Student: The target is a GatB/YqeY domain-containing protein, with this sequence: MRETITKALREAQKAQDKERTSTLRMINAAIQDRDIANRGAGKDAASSEEILQILTKLVKQREESAKAYEEGGRAELAAKERSEIAIIREYLPQQMDEAQTRDAIAKAVAETGAASVKDMGKVMAYLKERYTGQLDFGKASGLIKEMLS

The starting minibinder is: SRREEAIAFVEREFAGLDFVVAAKRKTDEDGNPYIVVVLHLAGAEEPYRFRFNAYSEREYRRFRRSVRRVARAQ

A model of the two together, with the target as the first chain:
Amino acid sequence: MRETITKALREAQKAQDKERTSTLRMINAAIQDRDIANRGAGKDAASSEEILQILTKLVKQREESAKAYEEGGRAELAAKERSEIAIIREYLPQQMDEAQTRDAIAKAVAETGAASVKDMGKVMAYLKERYTGQLDFGKASGLIKEMLS
Amino acid sequence: SRREEAIAFVEREFAGLDFVVAAKRKTDEDGNPYIVVVLHLAGAEEPYRFRFNAYSEREYRRFRRSVRRVARAQ
């Protein structure tokens, strides 16, 4: 994962693709920040799983910014955020649709033995272990509550 | 509203500069409301992004300190 992103940054710089370069540089900086934090905690450099978590967070932040820009009447800035999201998603697995999400939740409920919303934590932990980078966990929590109510 | 207060605060701190500020109230997966604030300075490649609980005075103070820190760096 790290090597793929490093290579992509070099390719974008060589191509003089300013937007891709800026986005990949920001991704690389976020990975480096995690490496520094891990070292201070006595851990190894960011794993591929941790990098997927970072990319997911970067997408979520930009989705939130895009909606804020839309509410503020700045459609062009919202579009810029969404263009960056598209670049980040090149390094994430394909996103699950609602039907796939519901199926994953049903499997998680069955495997964890969840019976009520009290078991939300178990179900979320199961989903995060298997579907990080593929699933919107904010939307998933709403669906879990619906299914366990 | 806290969303409007946050926008007004940024507008005061960055008065005289060329920028865009926008904010939106959202609800997290636990039902807790939070405010997203985005601040984009003219010419910057990336905006600053802030997030705080809509009802937490402590988090709002932290947001304001962060905004002031950005403003002082200009």

All the structures and binding effects we discuss are computed rather than measured.

Is the variant with binder mutations Val36 to Thr and Arg49 to Val going to bind the target worse?

Tutor: Yes, far worse, by the prediction. In the starting design, Val36 on the second strand rests against target Glu64. Arg49, on the third strand, lies along target Gln61 and Arg62, hydrogen-bonds to Ser65 and forms a salt bridge with Glu81. The variant has no reliable bound structure. Valine cannot replace those polar bonds, but either mutation could be responsible, and both are dropped.

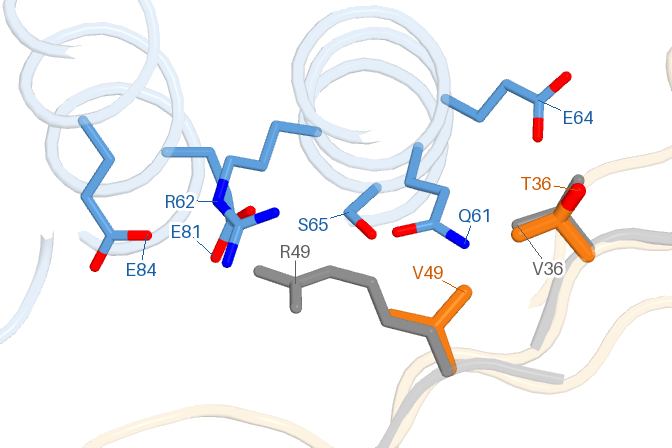
Arg49 to Val and Val36 to Thr are overlaid on the earlier pose, with old side chains gray, new ones orange, and target residues, including Glu64, Ser65 and Glu81, blue. In every panel, a dashed line is a polar contact in that particular model; the text counts only contacts that most of the models share.

Student: What is your best estimate for Val20 to Asp with Glu29 to Asp: do they strengthen, weaken or preserve binding?

Tutor: They weaken it greatly, by this estimate. Val20, on the binder's first strand, nestles against target Arg74 and Leu77. Glu29, in a binder loop, touches target Gly138 and Ser141 and has a backbone hydrogen bond to Lys145. The variant cannot be placed with confidence. A charge beside the nonpolar leucine may be costly, though this pair does not isolate that effect.

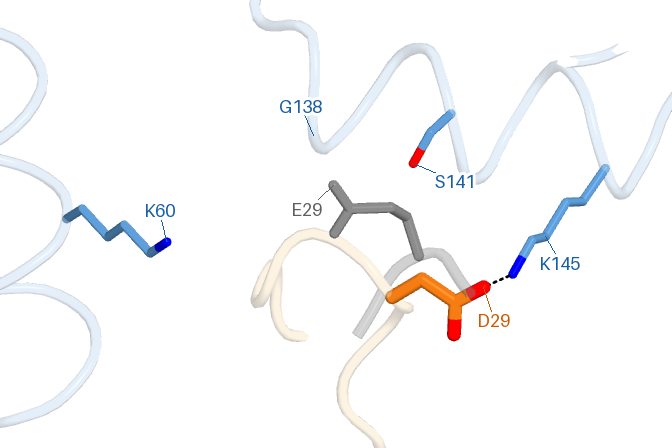
Glu29 to Asp is shown with target Gly138, Ser141 and Lys145.

Student: After Glu29 to Asp and Glu46 to Asp, is this a worse binder than the working design?

Tutor: Yes, it is predicted to bind much worse. The binder's loop residue Glu46 forms a salt bridge with target Arg62, close to the like charge of Glu84. Aspartate keeps the charge but is one carbon shorter, so it may reach the arginine poorly. That is only an inference, since two residues change and no dependable complex emerges. The starting design stays.

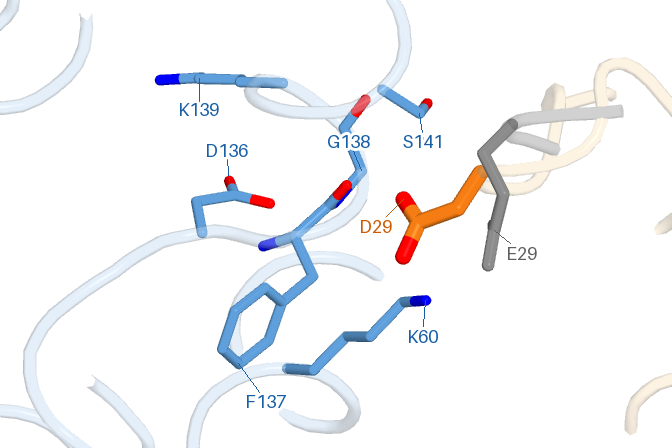
Glu29 to Asp is overlaid on the earlier pose near target Asp136, Gly138 and Lys139.

Student: Would you classify binding after Glu46 to Gln and Tyr60 to Phe as increased, decreased or unchanged?

Tutor: Increased, in the prediction. Gln46 gives up the salt bridge but hydrogen-bonds to both target Arg62 and Glu84, and touches Met26. A neutral amide can donate and accept hydrogen bonds, which may suit a spot between opposite charges. Position 60, in the binder's second helix, has no lasting target contact with either side chain. Neither mutation can take sole credit, and both enter the working design.

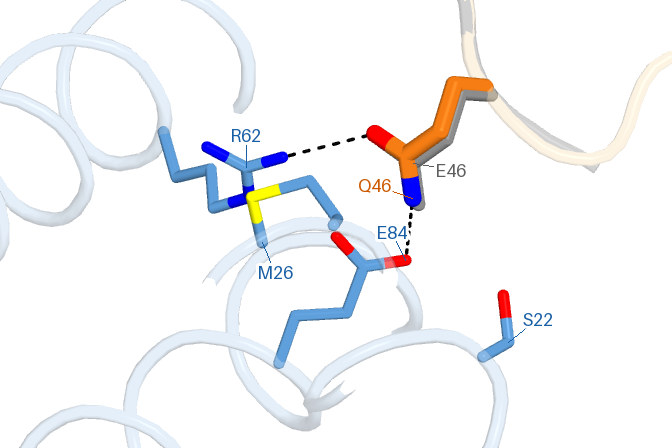
Glu46 to Gln is shown with target Met26, Arg62 and Glu84.

Student: If we change Val38 to Leu, do we lose affinity?

Tutor: Yes, predicted affinity falls sharply. Val38, on the binder's second strand, sits against target Ser65 and Tyr69, and leucine touches the same pair. Elsewhere, though, binder Arg3 loses its salt bridge to target Glu71, and binder Arg49 loses contact with target Gln61. The larger side chain may push closely fitted surfaces apart, so valine stays.

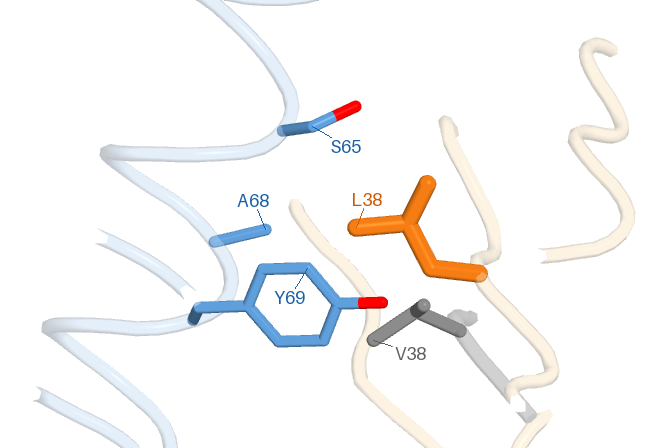
Val38 to Leu is shown with target Ser65, Ala68 and Tyr69.

Student: Is it correct to say that the variant with Ala22 to His and Glu29 to Asn outperforms the working design?

Tutor: No, it is predicted to underperform badly. Ala22, on the binder's first strand, tucks its methyl group against target Ala68 and Tyr69, while binder Glu29 has no persistent contact in the current working design. The variant finds no convincing bound position. Crowding by the histidine ring seems the likelier cause, but the mutations are not separated, and neither is kept.

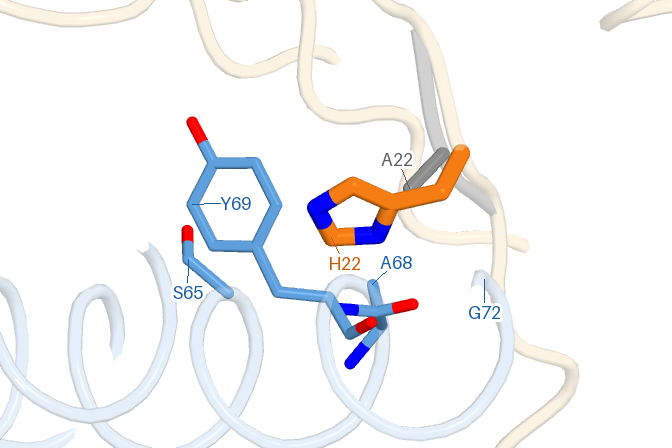
Ala22 to His is overlaid on the earlier pose beside target Ala68, Tyr69 and Gly72.

Student: Is the Arg49 to Gln variant going to bind worse?

Tutor: Yes, its computed binding is far worse. This mutation alone leaves the binder without a trustworthy placement. Glutamine can form hydrogen bonds, but it is shorter and uncharged, so it probably cannot serve target Ser65 and Glu81 together as arginine does. Arg49 stays.

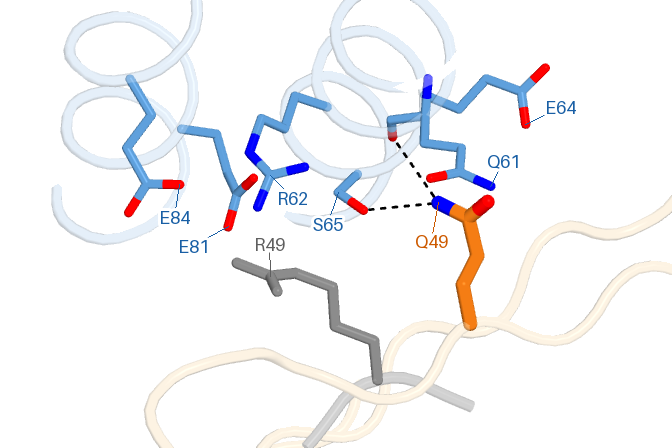
Arg49 to Gln is shown with target Arg62, Ser65 and Glu81.

Student: Would you estimate that Glu4 to Asp with Val70 to Ile strengthens, weakens or preserves binding?

Tutor: Strengthens, by this estimate. The positions lie in the binder's first and second helices, respectively, and neither consistently touches the target before or after. Binder Lys24 gains packing against target Glu71, but the contacts do not explain how these mutations help, or which one matters. Both are carried forward.

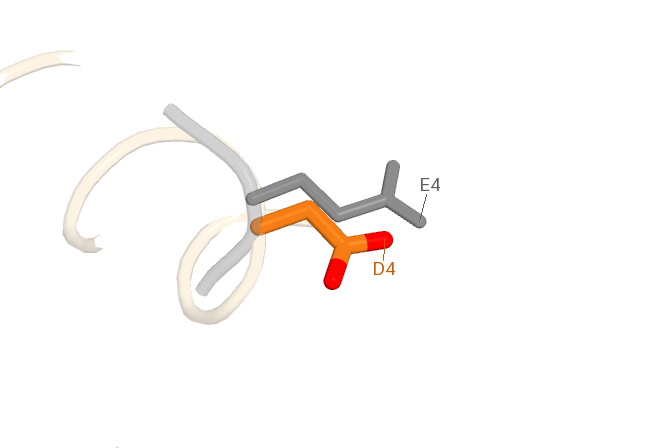
Glu4 to Asp is shown, with no target residue close enough to draw.

Student: Does Arg49 to Leu make a worse binder than the new working design?

Tutor: Yes, it is expected to bind far worse. Leucine can mimic part of arginine's hydrocarbon stem, but offers no hydrogen bond to target Ser65 and no charge for Glu81. The bound arrangement becomes uncertain, suggesting that nonpolar packing is not enough here.

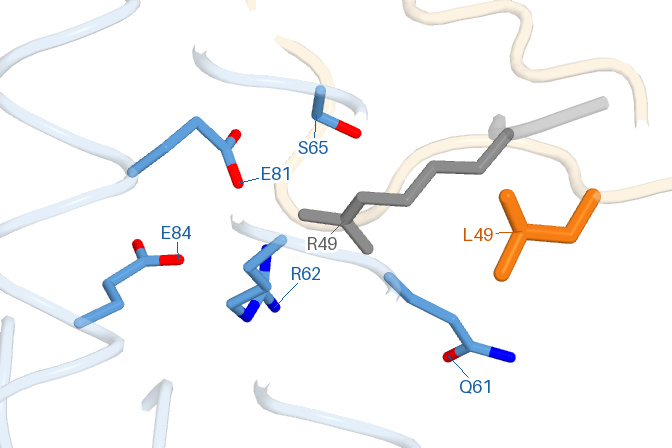
Arg49 to Leu is shown with target Gln61, Ser65 and Glu81.

Student: Is binding increased, decreased or unchanged with Val20 to Phe and Arg49 to Glu?

Tutor: Decreased, and steeply, in the prediction. No reliable complex shows the new contacts. Glutamate would face target Glu81 with a like charge, and phenylalanine might crowd target Arg74 and Leu77. Since replacing Arg49 is damaging even alone, we learn little about the ring at binder position 20.

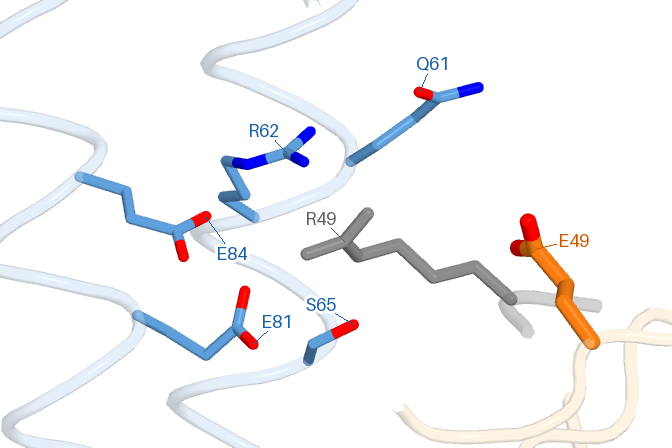
Arg49 to Glu is shown with target Arg62, Glu81 and Glu84.

Student: Do we lose affinity if we change Arg49 to Gly?

Tutor: Yes, modelled affinity drops a long way, and the binder's placement is again unclear. Glycine removes the side chain along with its bonds to target Ser65 and Glu81, and may loosen the strand too. Any relief from the nearby positive charge of target Arg62 apparently fails to compensate. The working design keeps arginine.

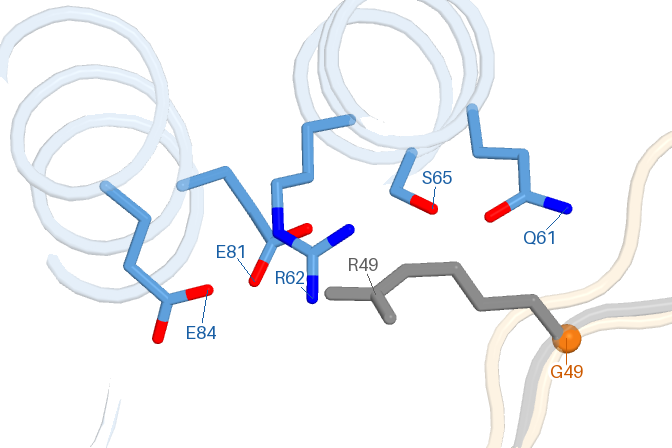
Arg49 to Gly is overlaid on the earlier pose near target Arg62, Ser65 and Glu81.

Student: Is it correct that the Lys26 to Phe variant outperforms the working design?

Tutor: Correct, it is predicted to bind better. Lys26, on the binder's first strand, holds a positive charge near target Lys67. Phenylalanine instead lies against target Glu64 and Lys67. Charged side chains have hydrocarbon stems that a ring can cover, so this plausibly trades repulsion for packing. The gain comes even though binder Gln46 loses contact with target Met26 and binder Arg51 loses its salt bridge to target Glu64. Phe26 joins the working design.

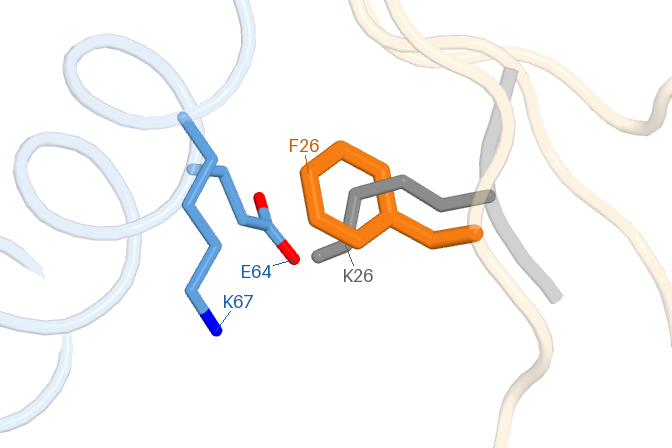
Lys26 to Phe is shown with target Glu64 and Lys67.

Student: Is a variant with only Glu29 to Asp going to bind worse?

Tutor: No, about equally, by the prediction. Binder Glu29 now only grazes the target. Aspartate touches target Gly138 and hydrogen-bonds to the backbone of Lys139, but approaches the like charge of Asp136, so the effects may cancel. It is not adopted. This hints that Val20 to Asp and Glu46 to Asp drive the losses when paired with it, although those variants have a different background.

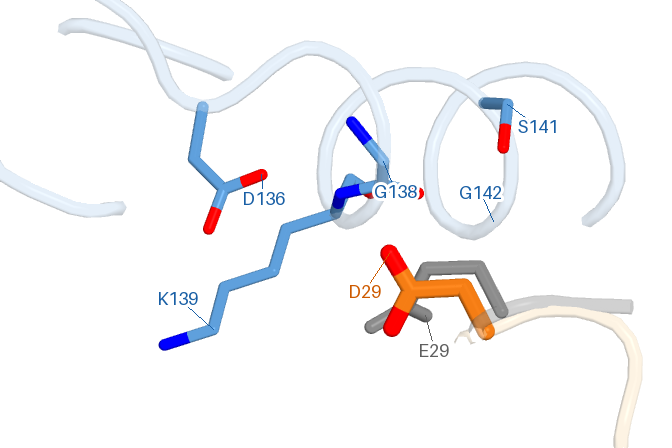
Glu29 to Asp is shown with target Asp136, Gly138 and Lys139.

Student: What is your estimate for Glu29 to Leu: stronger, weaker or preserved binding?

Tutor: Preserved, by this estimate. Leucine settles against target Gly138, replacing glutamate's faint contacts with target Gly138, Ser141 and Lys145. Acidic and nonpolar residues fare alike, so this loop position probably contributes little. Glu29 stays.

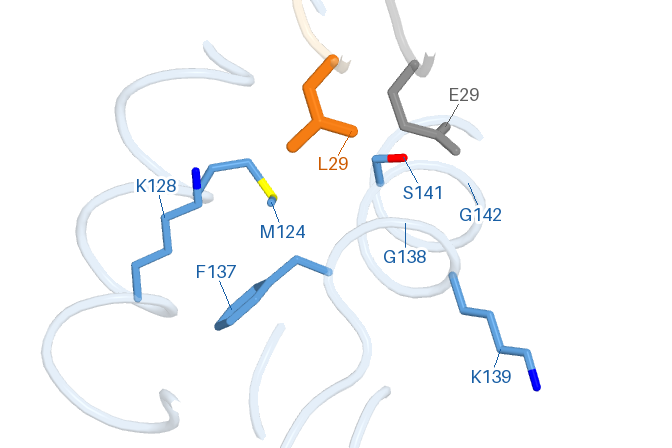
Glu29 to Leu is shown with target Phe137, Gly138 and Ser141.

Student: Is the binder worse than the working design after His40 to Glu?

Tutor: No, it is predicted to bind about the same. His40, on the binder's second strand, just brushes target Tyr69 and Leu77, whereas glutamate forms a salt bridge with target Lys80. Pairing charges means stripping some water from them, which may offset the attraction. The mutation is left out.

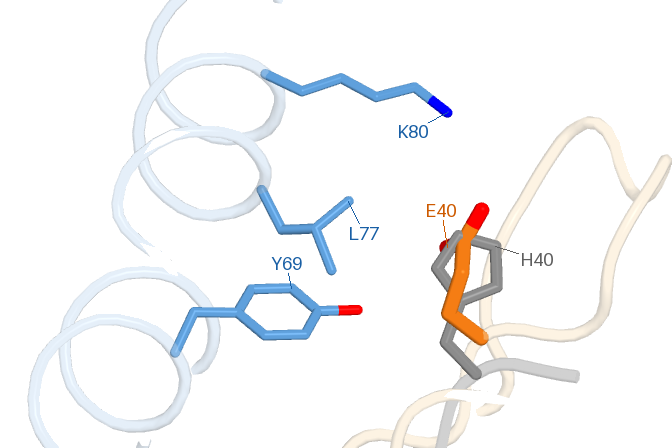
His40 to Glu is shown with target Tyr69, Leu77 and Lys80.

Student: How would you classify binding after Pro47 to Tyr and Arg51 to Tyr: increased, decreased or unchanged?

Tutor: Decreased, as computed. Pro47, in a binder loop, lightly touches target Tyr69 and Glu81, and its replacement only skims target Lys80. Arg51, on the binder's third strand, now has no stable contact, and tyrosine there scarcely reaches target Gln61 and Glu64. Meanwhile, binder Gln46 loses its hydrogen bonds to target Arg62 and Glu84. Proline's rigidity may help position that loop, but either mutation could contribute. Both are dropped.

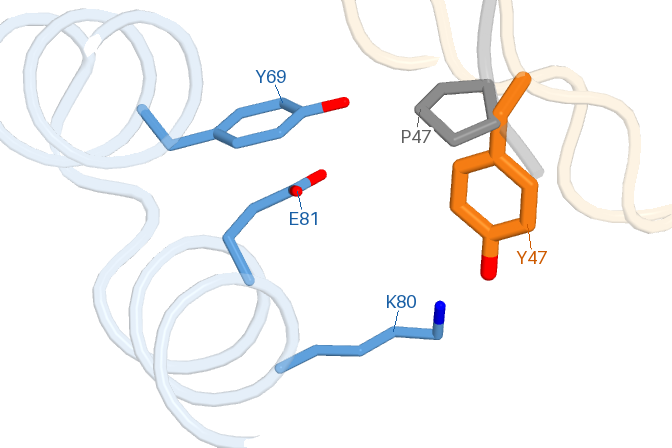
Pro47 to Tyr is shown with target Tyr69, Lys80 and Glu81.

Student: If we change Arg3 to Gln, does affinity fall?

Tutor: No, predicted affinity is kept. Arg3, in the binder's first helix, leans on target Glu71 and forms a salt bridge with it, while glutamine makes no lasting contact. The bridge seems dispensable, perhaps because binder Lys24 also pairs with that glutamate. Its loss is therefore unlikely to explain Val38 to Leu by itself. With nothing gained, Arg3 stays.

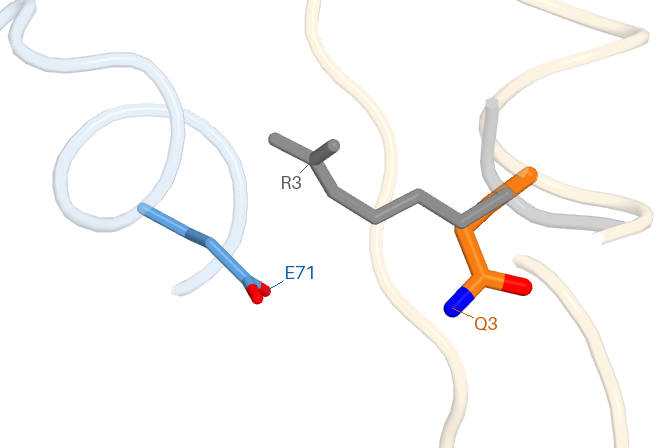
Arg3 to Gln is shown with target Glu71.

Student: Is it correct to say that Glu29 to Asp with Gln46 to Glu outperforms the working design?

Tutor: No, predicted performance is on par. Binder Asp29 hardly touches target Phe137 and Gly138. At binder position 46, glutamate exchanges the amide's hydrogen bonds for the original salt bridge to target Arg62, again near the like charge of Glu84. This cautions against crediting glutamine alone for its earlier gain alongside Tyr60 to Phe. The working design is unchanged.

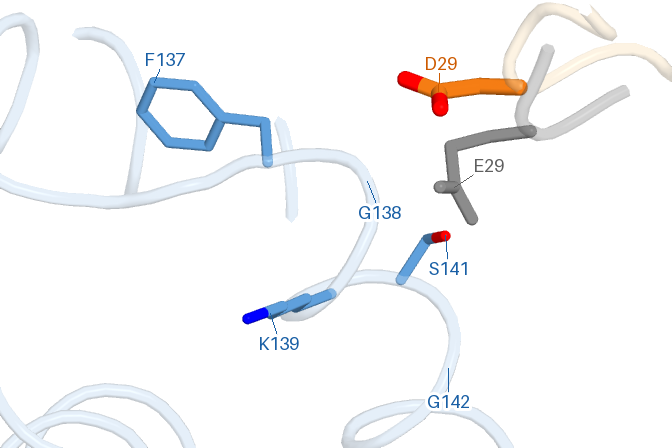
Glu29 to Asp is shown with target Phe137, Gly138 and Lys139.

Student: Which design comes out best overall?

Tutor: The one carrying Glu4 to Asp, Lys26 to Phe, Glu46 to Gln, Tyr60 to Phe and Val70 to Ile. It is predicted to bind far better than the start, with a confidently modelled interface.

Its sequence is: SRRDEAIAFVEREFAGLDFVVAAKRFTDEDGNPYIVVVLHLAGAEQPYRFRFNAYSEREFRRFRRSVRRIARAQ

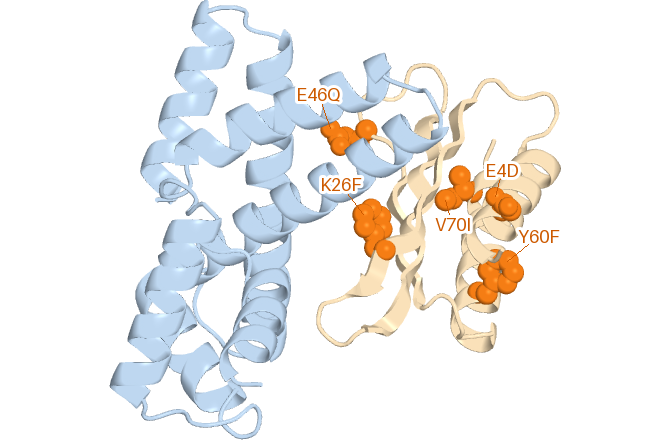
The whole final complex is shown with the target pale blue, the binder pale orange, and side chains that differ from the start as orange spheres.

Student: What does this target want from a binder?

Tutor: The predictions favor strands fitted closely against the target's helices. The clearest requirement is binder Arg49, whose long, positive side chain reaches target Ser65 and Glu81. Every variant replacing it fares far worse.

They also favor compact nonpolar residues: binder Val20 against target Arg74 and Leu77, binder Ala22 against target Ala68 and Tyr69, and binder Val38 against target Ser65 and Tyr69. Avoid extra bulk at 38 and, judging only from paired mutations, bulk at 22 or a negative charge at 20.

Beside target Glu64 and Lys67, phenylalanine is preferred to lysine at binder position 26. Binder position 46 accepts glutamine or glutamate facing target Arg62, while shortening it to aspartate or replacing the neighboring Pro47 looks risky.

The modelled interface also includes binder Tyr34 and Val36 on target Glu64, binder Lys24 on target Glu71, and binder Glu45 on target Ser22 and Lys80, though no variant tests these individually. Binder positions 3, 29 and 40 tolerate their single mutations, so an added contact or salt bridge there need not improve predicted binding.